User: The target is XdhC, a xanthine dehydrogenase accessory protein from Aquitalea, or possibly one domain of it. The binder is a nanobody, and both chains are numbered sequentially, without an antibody numbering scheme.

Target: MLDMAAGTMQVVLCGAGPVGRAVIRLLGELPCTVFWLDRRPSIFPEELAGNIHPVAGGVEQMCNLPANACWLVMTDDDLLDFDWVEQILLRGDARFIGLLGCRGKLASFNLRLISRVPLGSIASVHCPLGIEGINSRQPAIMAISIVAQLMQQLKPD

Starting nanobody: QVQLVESGGGLVQAGDSLTLSCAASGRTFSIKDMGWFRQHPGKEREFVASIGSSGGKTYYADSVKGRFTISRDDVKNMVYLQMNSLKPEDTAVYYCAAQVVRPSSGRNTYEQYWGQGTQVTVSS

Predicted structure:
């Protein structure tokens, strides 16, 4: 994997479900490096943009994932989402952390996380993912909202 | 093990400032993080601010950023919350919290300790 120290945004996308696939299509057109994780190696499309690096695995891959990354957690499994959020917060070096889900999802995670992660670190998790004003469950529209929010993390100039 | 005692709460008017203090005693060498949570009437306890040991990372809830400042004296095992520009929605019982890290061969775990709480009431 090429880690471009010239300020290229590093993105880790957890989950290759419908929203994740829609987000990948957009990120493939953008100046970022993306690590795309799903435990199912056969789920990944055969042809991917050159900046998309599929990784078959889960949270055990943390040591192989870049520091200061923007994390997008969107598996189809709340238990896997929880595991990712926990490990991301324990590592503590994320530039951005987003969790796909409804407003109450993070609150439900908080009851179990409060004893497992650094005090107050959950405040750094954005949930729901996406910018305000876009209220659609269609993956392509959700992806636009999520990628727009992610682009707000780019440093201007 | 670890005991936490808050002080500094009271009744103030909107726009006023207050400083909350929390003294930790007991096995304080094992404390990593300290912080503040608050509980509004009829609501669940919510995070306010936290700070790590030795000038460690601070976290703030969005609702208090820019108005509240957390600080810590590791020698005295004290944590402070400076609350400026208080609003009626800041009215709550404020709880001091501490985390004790229990190291293991691959994963840290945390144990939470809580104070008894101090009432802050902000009138309009």

Where do they meet?

Reply: Mainly along the target's stretch from I114 to A123, where a short loop joins two helical segments. All structures and effects on binding here are a model's informed guesses, not measurements.

User: The nanobody's D33, in CDR1, packs against the target's L119 and hydrogen-bonds to its backbone. Does D33A gain or lose predicted affinity?

Reply: It gains predicted affinity and becomes the working design. Alanine gives up the bond but still touches L119. Removing a charge beside a hydrophobic side chain probably outweighs that loss.

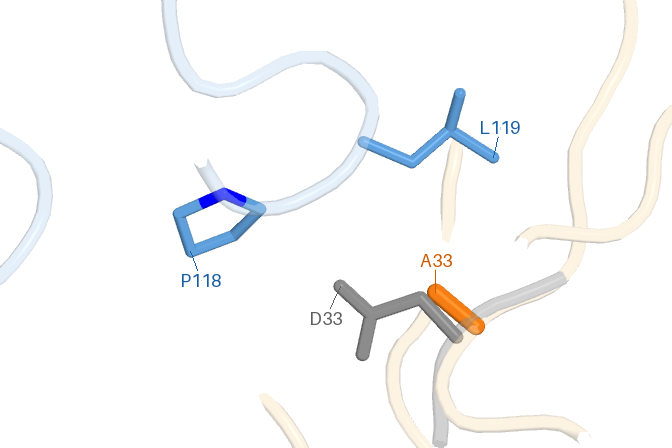
D33A beside the target's P118 and L119, with the old side chain gray, the new one orange and target residues blue. The close-ups each come from a single predicted structure, whose polar contacts are dashed; the text goes by what most predictions agree on, which may be fewer bonds.

User: Q99, in CDR3, hydrogen-bonds to the backbone of the target's V117 and L119 and packs against P118 and L119. True or false: Q99R is predicted to outperform the working design.

Reply: False, it is predicted to do far worse, and the model cannot place it reliably. A long, charged side chain probably cannot reproduce glutamine's close fit to the backbone.

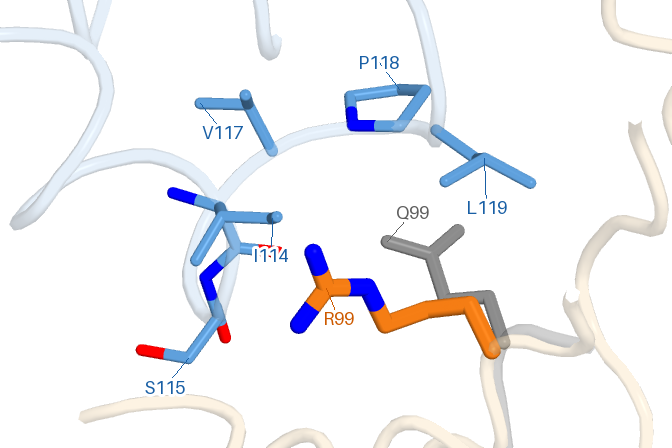
Q99R laid onto the earlier design's pose, with the target's I114, S115, V117, P118 and L119.

User: Q112, also in CDR3, rests on the target's I114 and hydrogen-bonds to its backbone. Should I expect Q112A to boost binding?

Reply: Yes, a boost is predicted, and this swap is carried forward too. Alanine keeps the I114 contact without the bond, and the pose shifts. Framework residues F37, R45 and F47 gain contacts with the target's I114, L111 and I122, respectively. F47 leaves G120, Y59 leaves S121, and S50 loses its bond to L119. The smaller side chain may let the framework settle more favorably.

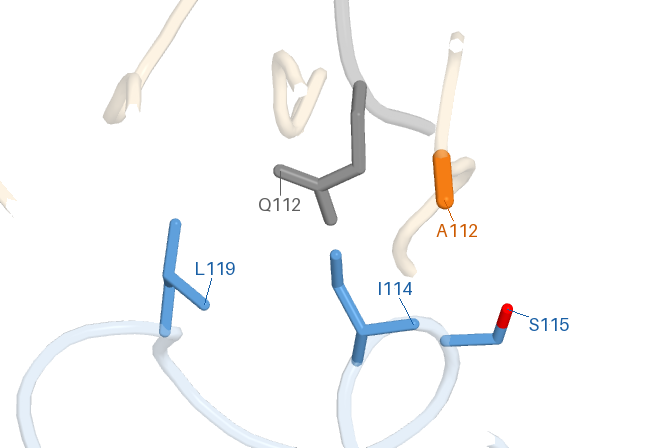
Q112A with the target's I114, S115 and L119.

User: That new A112 touches only the target's I114. Is the predicted effect of A112M on affinity positive, negative or null?

Reply: Negative. Methionine reaches both I114 and L119, but the pose shifts and the framework's new contacts with L111 and I122 disappear, as does Y110's with P118. The extra bulk probably prevents the fit that alanine allows.

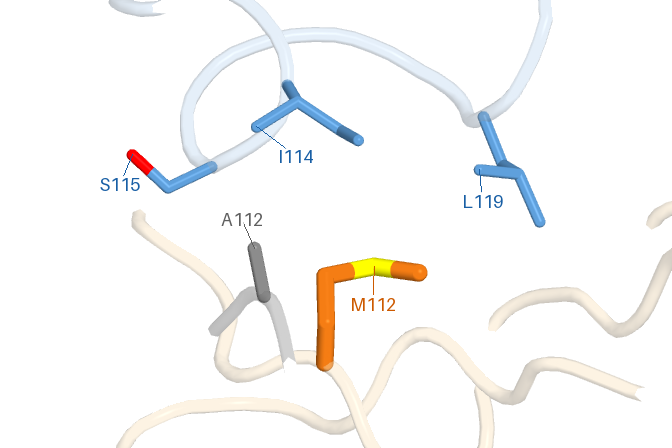
A112M with the target's I114, S115 and L119.

User: Y110, in CDR3, lies across the target's S115, R116, V117 and P118. Should Y110D be considered a gain-of-binding candidate in the model?

Reply: No, it loses heavily in predicted binding, and no dependable pose emerges. Aspartate might seem a partner for the target's R116, but it probably cannot replace the ring's broad surface.

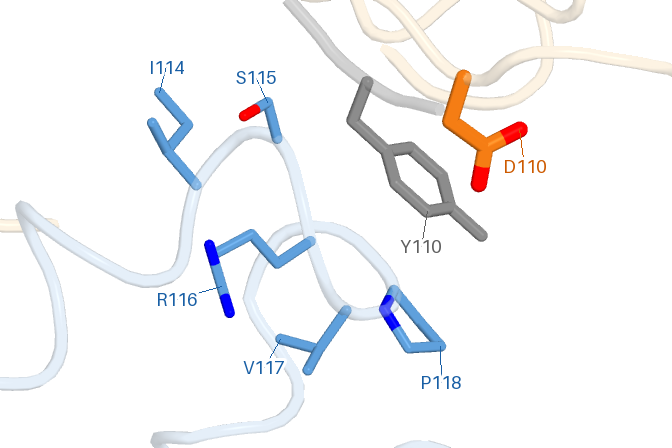
Y110D with the target's I114 through P118.

User: Y110K replaces the same ring, which covers those four residues, with a long, positive side chain. Does predicted affinity rise or fall?

Reply: It falls sharply. Lysine touches only the target's S115 and V117, and the nanobody's Q99 loses contact with P118. A flexible chain seems a poor substitute for a flat ring here.

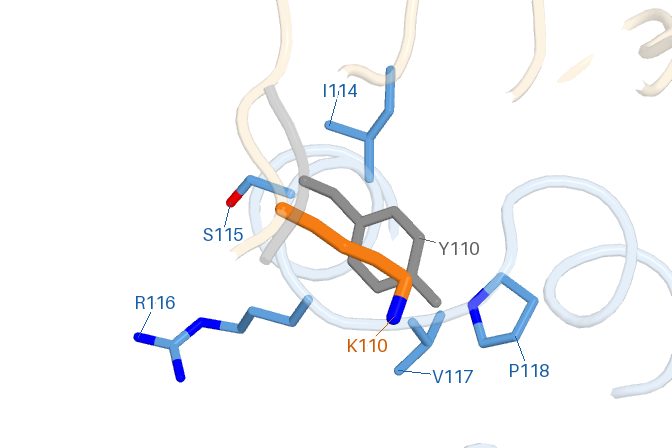
Y110K with the target's I114 through P118.

User: S50, in CDR2, sits against the target's L119. True or false: S50N would beat the working design in predicted binding.

Reply: False, it would fall far short. Asparagine keeps the contact and adds a hydrogen bond to the L119 backbone, but the nanobody's F47 loses the target's A123. The larger side chain may crowd the neighboring packing.

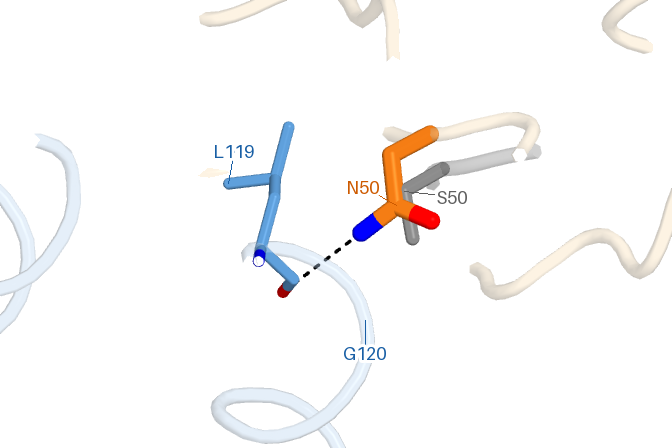
S50N with the target's L119 and G120.

User: R107, in CDR3, leans on the target's L90. Should I expect a boost from R107L?

Reply: No, expect about the same binding, so arginine stays. Leucine makes no lasting contact with the target, which suggests that touching L90 contributes little.

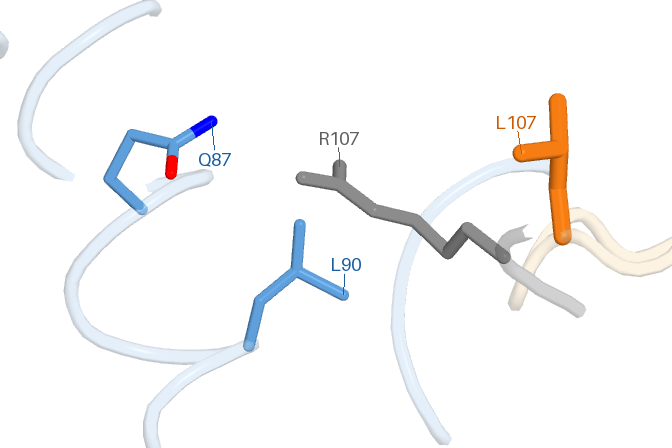
R107L with the target's Q87 and L90.

User: A112S adds a hydroxyl to the alanine that packs against the target's I114. Is the predicted effect positive, negative or null?

Reply: Strongly negative. Serine only grazes I114 and S115. The nanobody's R45 and W114 both lose the target's L111, and F47 trades I122 for G120. Small size is apparently not enough, and a polar group may be unwelcome beside isoleucine.

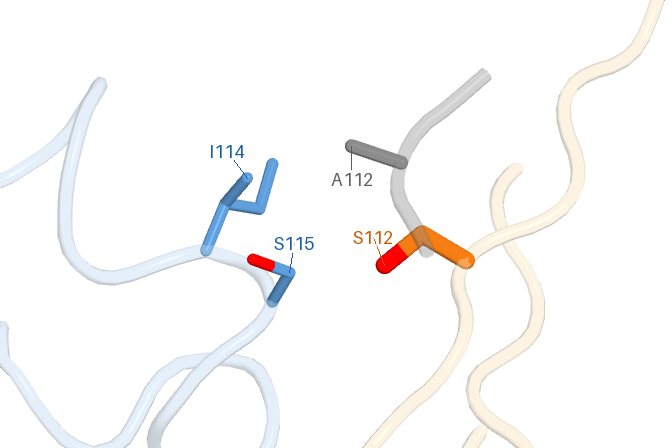
A112S with the target's I114 and S115.

User: A33 touches the target's L119. Does the model make A33M a gain-of-binding candidate?

Reply: No, it predicts a large loss. Methionine still packs against L119, so the contacts do not explain the result. There may be room for only a small side chain.

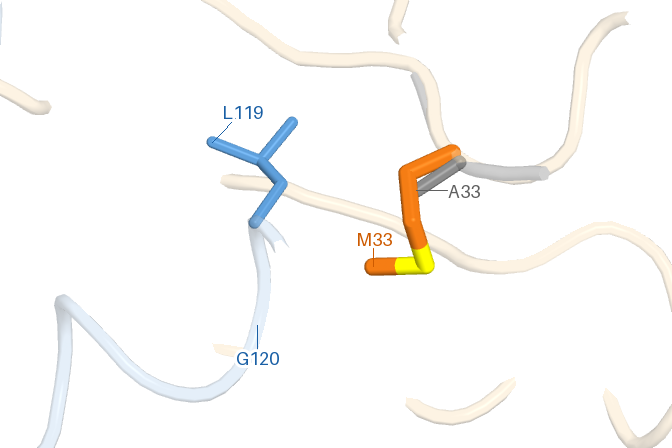
A33M with the target's L119 and G120.

User: S50Y puts a ring where serine meets the target's L119. Does it gain or lose predicted affinity?

Reply: It loses a great deal. Tyrosine touches L119, but the nanobody's F37 no longer does, and F47 exchanges the target's I122 and A123 for N110. The ring probably displaces the framework's aromatic packing.

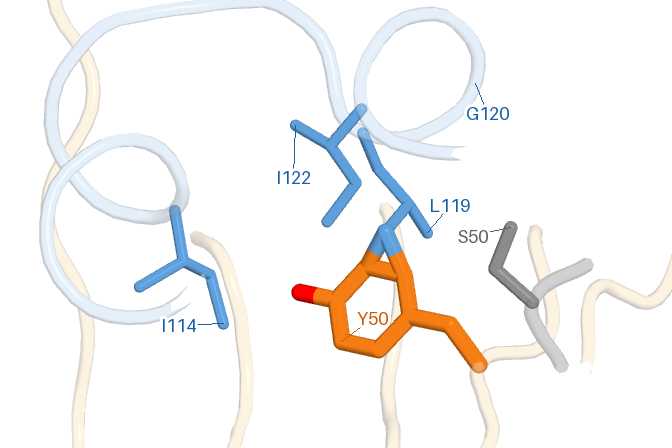
S50Y with the target's I114, L119, G120 and I122.

User: Y110T keeps a hydroxyl but removes the ring spanning the target's S115 to P118. True or false: it is predicted to outperform the working design.

Reply: False, it is predicted to underperform badly. Threonine merely brushes S115, and the nanobody's W114 loses the target's L111. Acidic, basic and neutral replacements all fare poorly, which points to the ring's coverage as what matters.

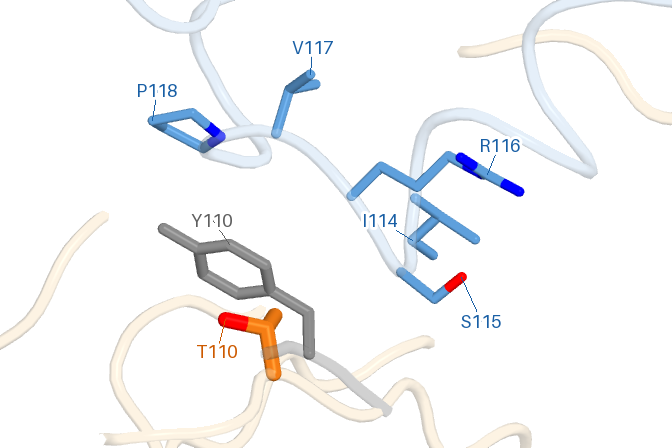
Y110T with the target's I114 through P118.

User: S50L makes the serine beside the target's L119 hydrophobic. Should I expect that to boost binding?

Reply: No, expect a steep decline, with the model unable to settle on a pose. Asparagine, tyrosine and leucine differ in chemistry but are all larger than serine, so space is the likely limit.

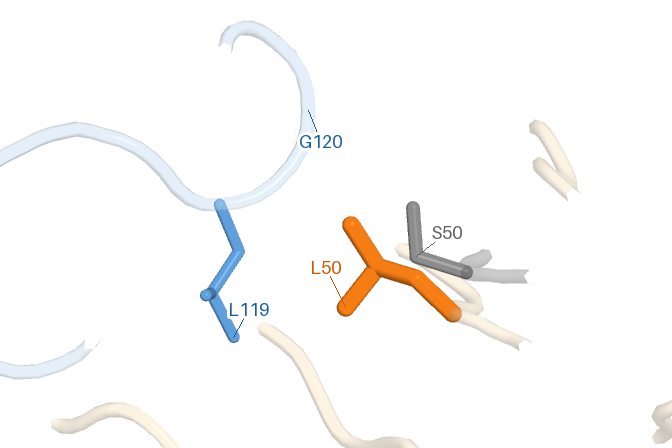
S50L with the target's L119 and G120.

User: A112V modestly enlarges the side chain on the target's I114. Is its predicted effect on affinity positive, negative or null?

Reply: Negative. Valine keeps I114, but the nanobody's R45, F47 and Y110 lose the target's L111, I122 and P118, respectively. Several contacts seen with glutamine return, suggesting that even this much bulk undoes alanine's fit.

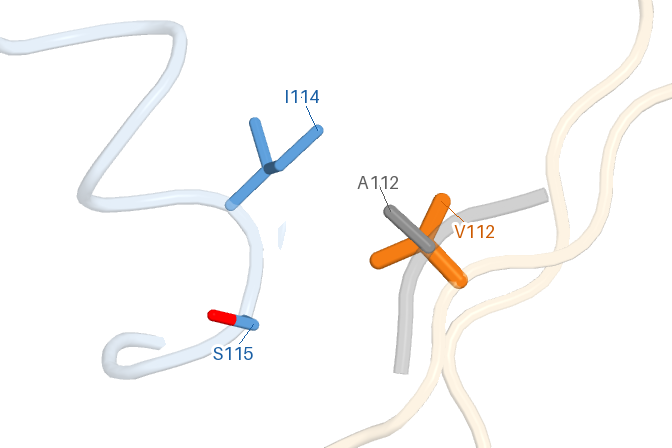
A112V with the target's I114 and S115.

User: M34, in CDR1, only skims the target's L119. Should M34W count as a predicted gain of binding?

Reply: No, it is roughly neutral in the model, and methionine stays. Tryptophan makes just as little contact, probably because this side chain faces mostly into the nanobody.

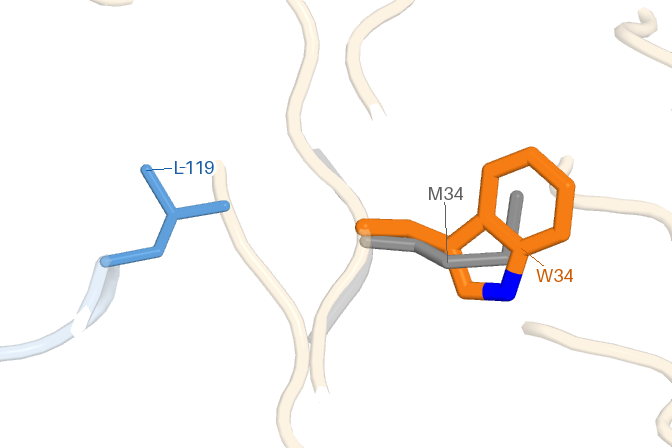
M34W with the target's L119.

User: G52, in CDR2, has no consistent contact with the target. Does G52E gain or lose predicted affinity?

Reply: It gains, and becomes the working design. Glutamate makes no consistent contact either. Elsewhere, the nanobody's F37 meets the target's N110, E44 meets A107, and R45 trades its L111 contact for a backbone hydrogen bond with N110. The benefit seems indirect, and the contacts do not show how the swap causes it.

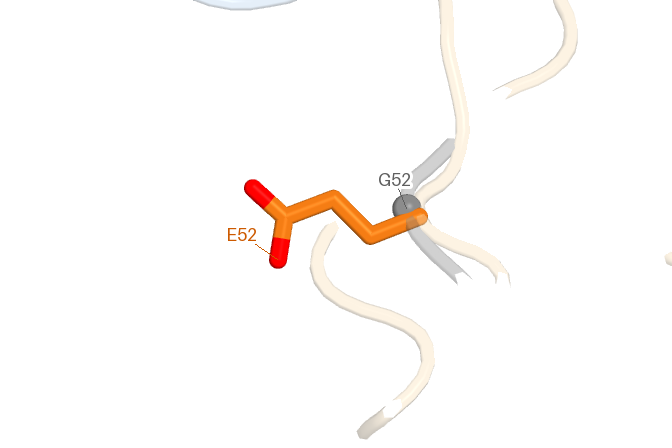
G52E, with no target residue close enough to be drawn.

User: R107 now forms a salt bridge with the target's E86 and still touches L90. True or false: R107D is predicted to bind better than the working design.

Reply: False, the two are predicted to roughly tie, so arginine is kept. Aspartate holds neither contact, and the nanobody's R38 ends up near the target's like-charged R103. The salt bridge apparently adds little, perhaps because water competes for such charges.

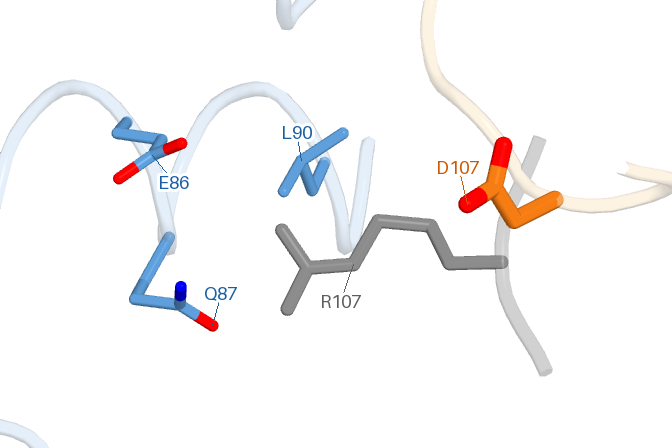
R107D with the target's E86, Q87 and L90.

User: Q99 now hydrogen-bonds to the backbone of the target's I114, V117 and L119, and packs against P118 and L119. Should I expect Q99K to boost binding?

Reply: No, expect a large drop, with no trustworthy pose. Glutamine's amide both donates and accepts hydrogen bonds, whereas lysine and arginine only donate and bring a charge, which may explain both losses.

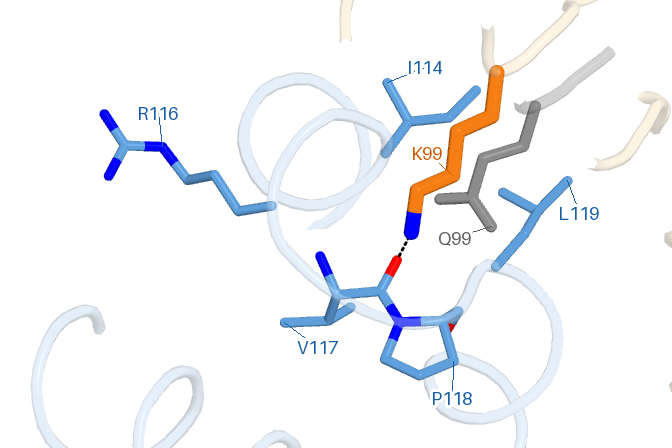
Q99K with the target's I114, R116, V117, P118 and L119.

User: Which design is best overall?

Reply: The one carrying D33A, Q112A and G52E. It is predicted to bind far better than the starting nanobody, and its interface is modelled with confidence.

Final nanobody: QVQLVESGGGLVQAGDSLTLSCAASGRTFSIKAMGWFRQHPGKEREFVASIESSGGKTYYADSVKGRFTISRDDVKNMVYLQMNSLKPEDTAVYYCAAQVVRPSSGRNTYEAYWGQGTQVTVSS

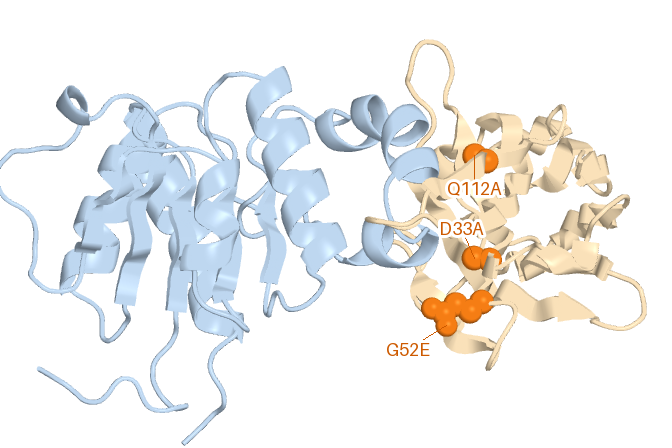
The final complex, with the target pale blue, the nanobody pale orange and the side chains that differ from the start as orange spheres.

User: What does this target want from a binder?

Reply: The predictions favor a close fit around the target's I114 to L119. In the nanobody, that means glutamine at 99 to hydrogen-bond with the backbone and tyrosine at 110 to cover S115 through P118. They favor small side chains nearby: alanine at 33 and serine at 50 against L119, and alanine at 112 against I114. The framework's F37, F47 and W114 add hydrophobic packing, though no swap tests them directly. Glutamate at 52 appears to help indirectly, while 34 and 107 tolerate the swaps tried.

The predictions argue against bulk at 33, 50 or 112, a polar group at 112, a positive charge at 99 and losing the ring at 110. Here, an added hydrogen bond or a larger hydrophobic side chain seems to matter less than preserving the surrounding fit.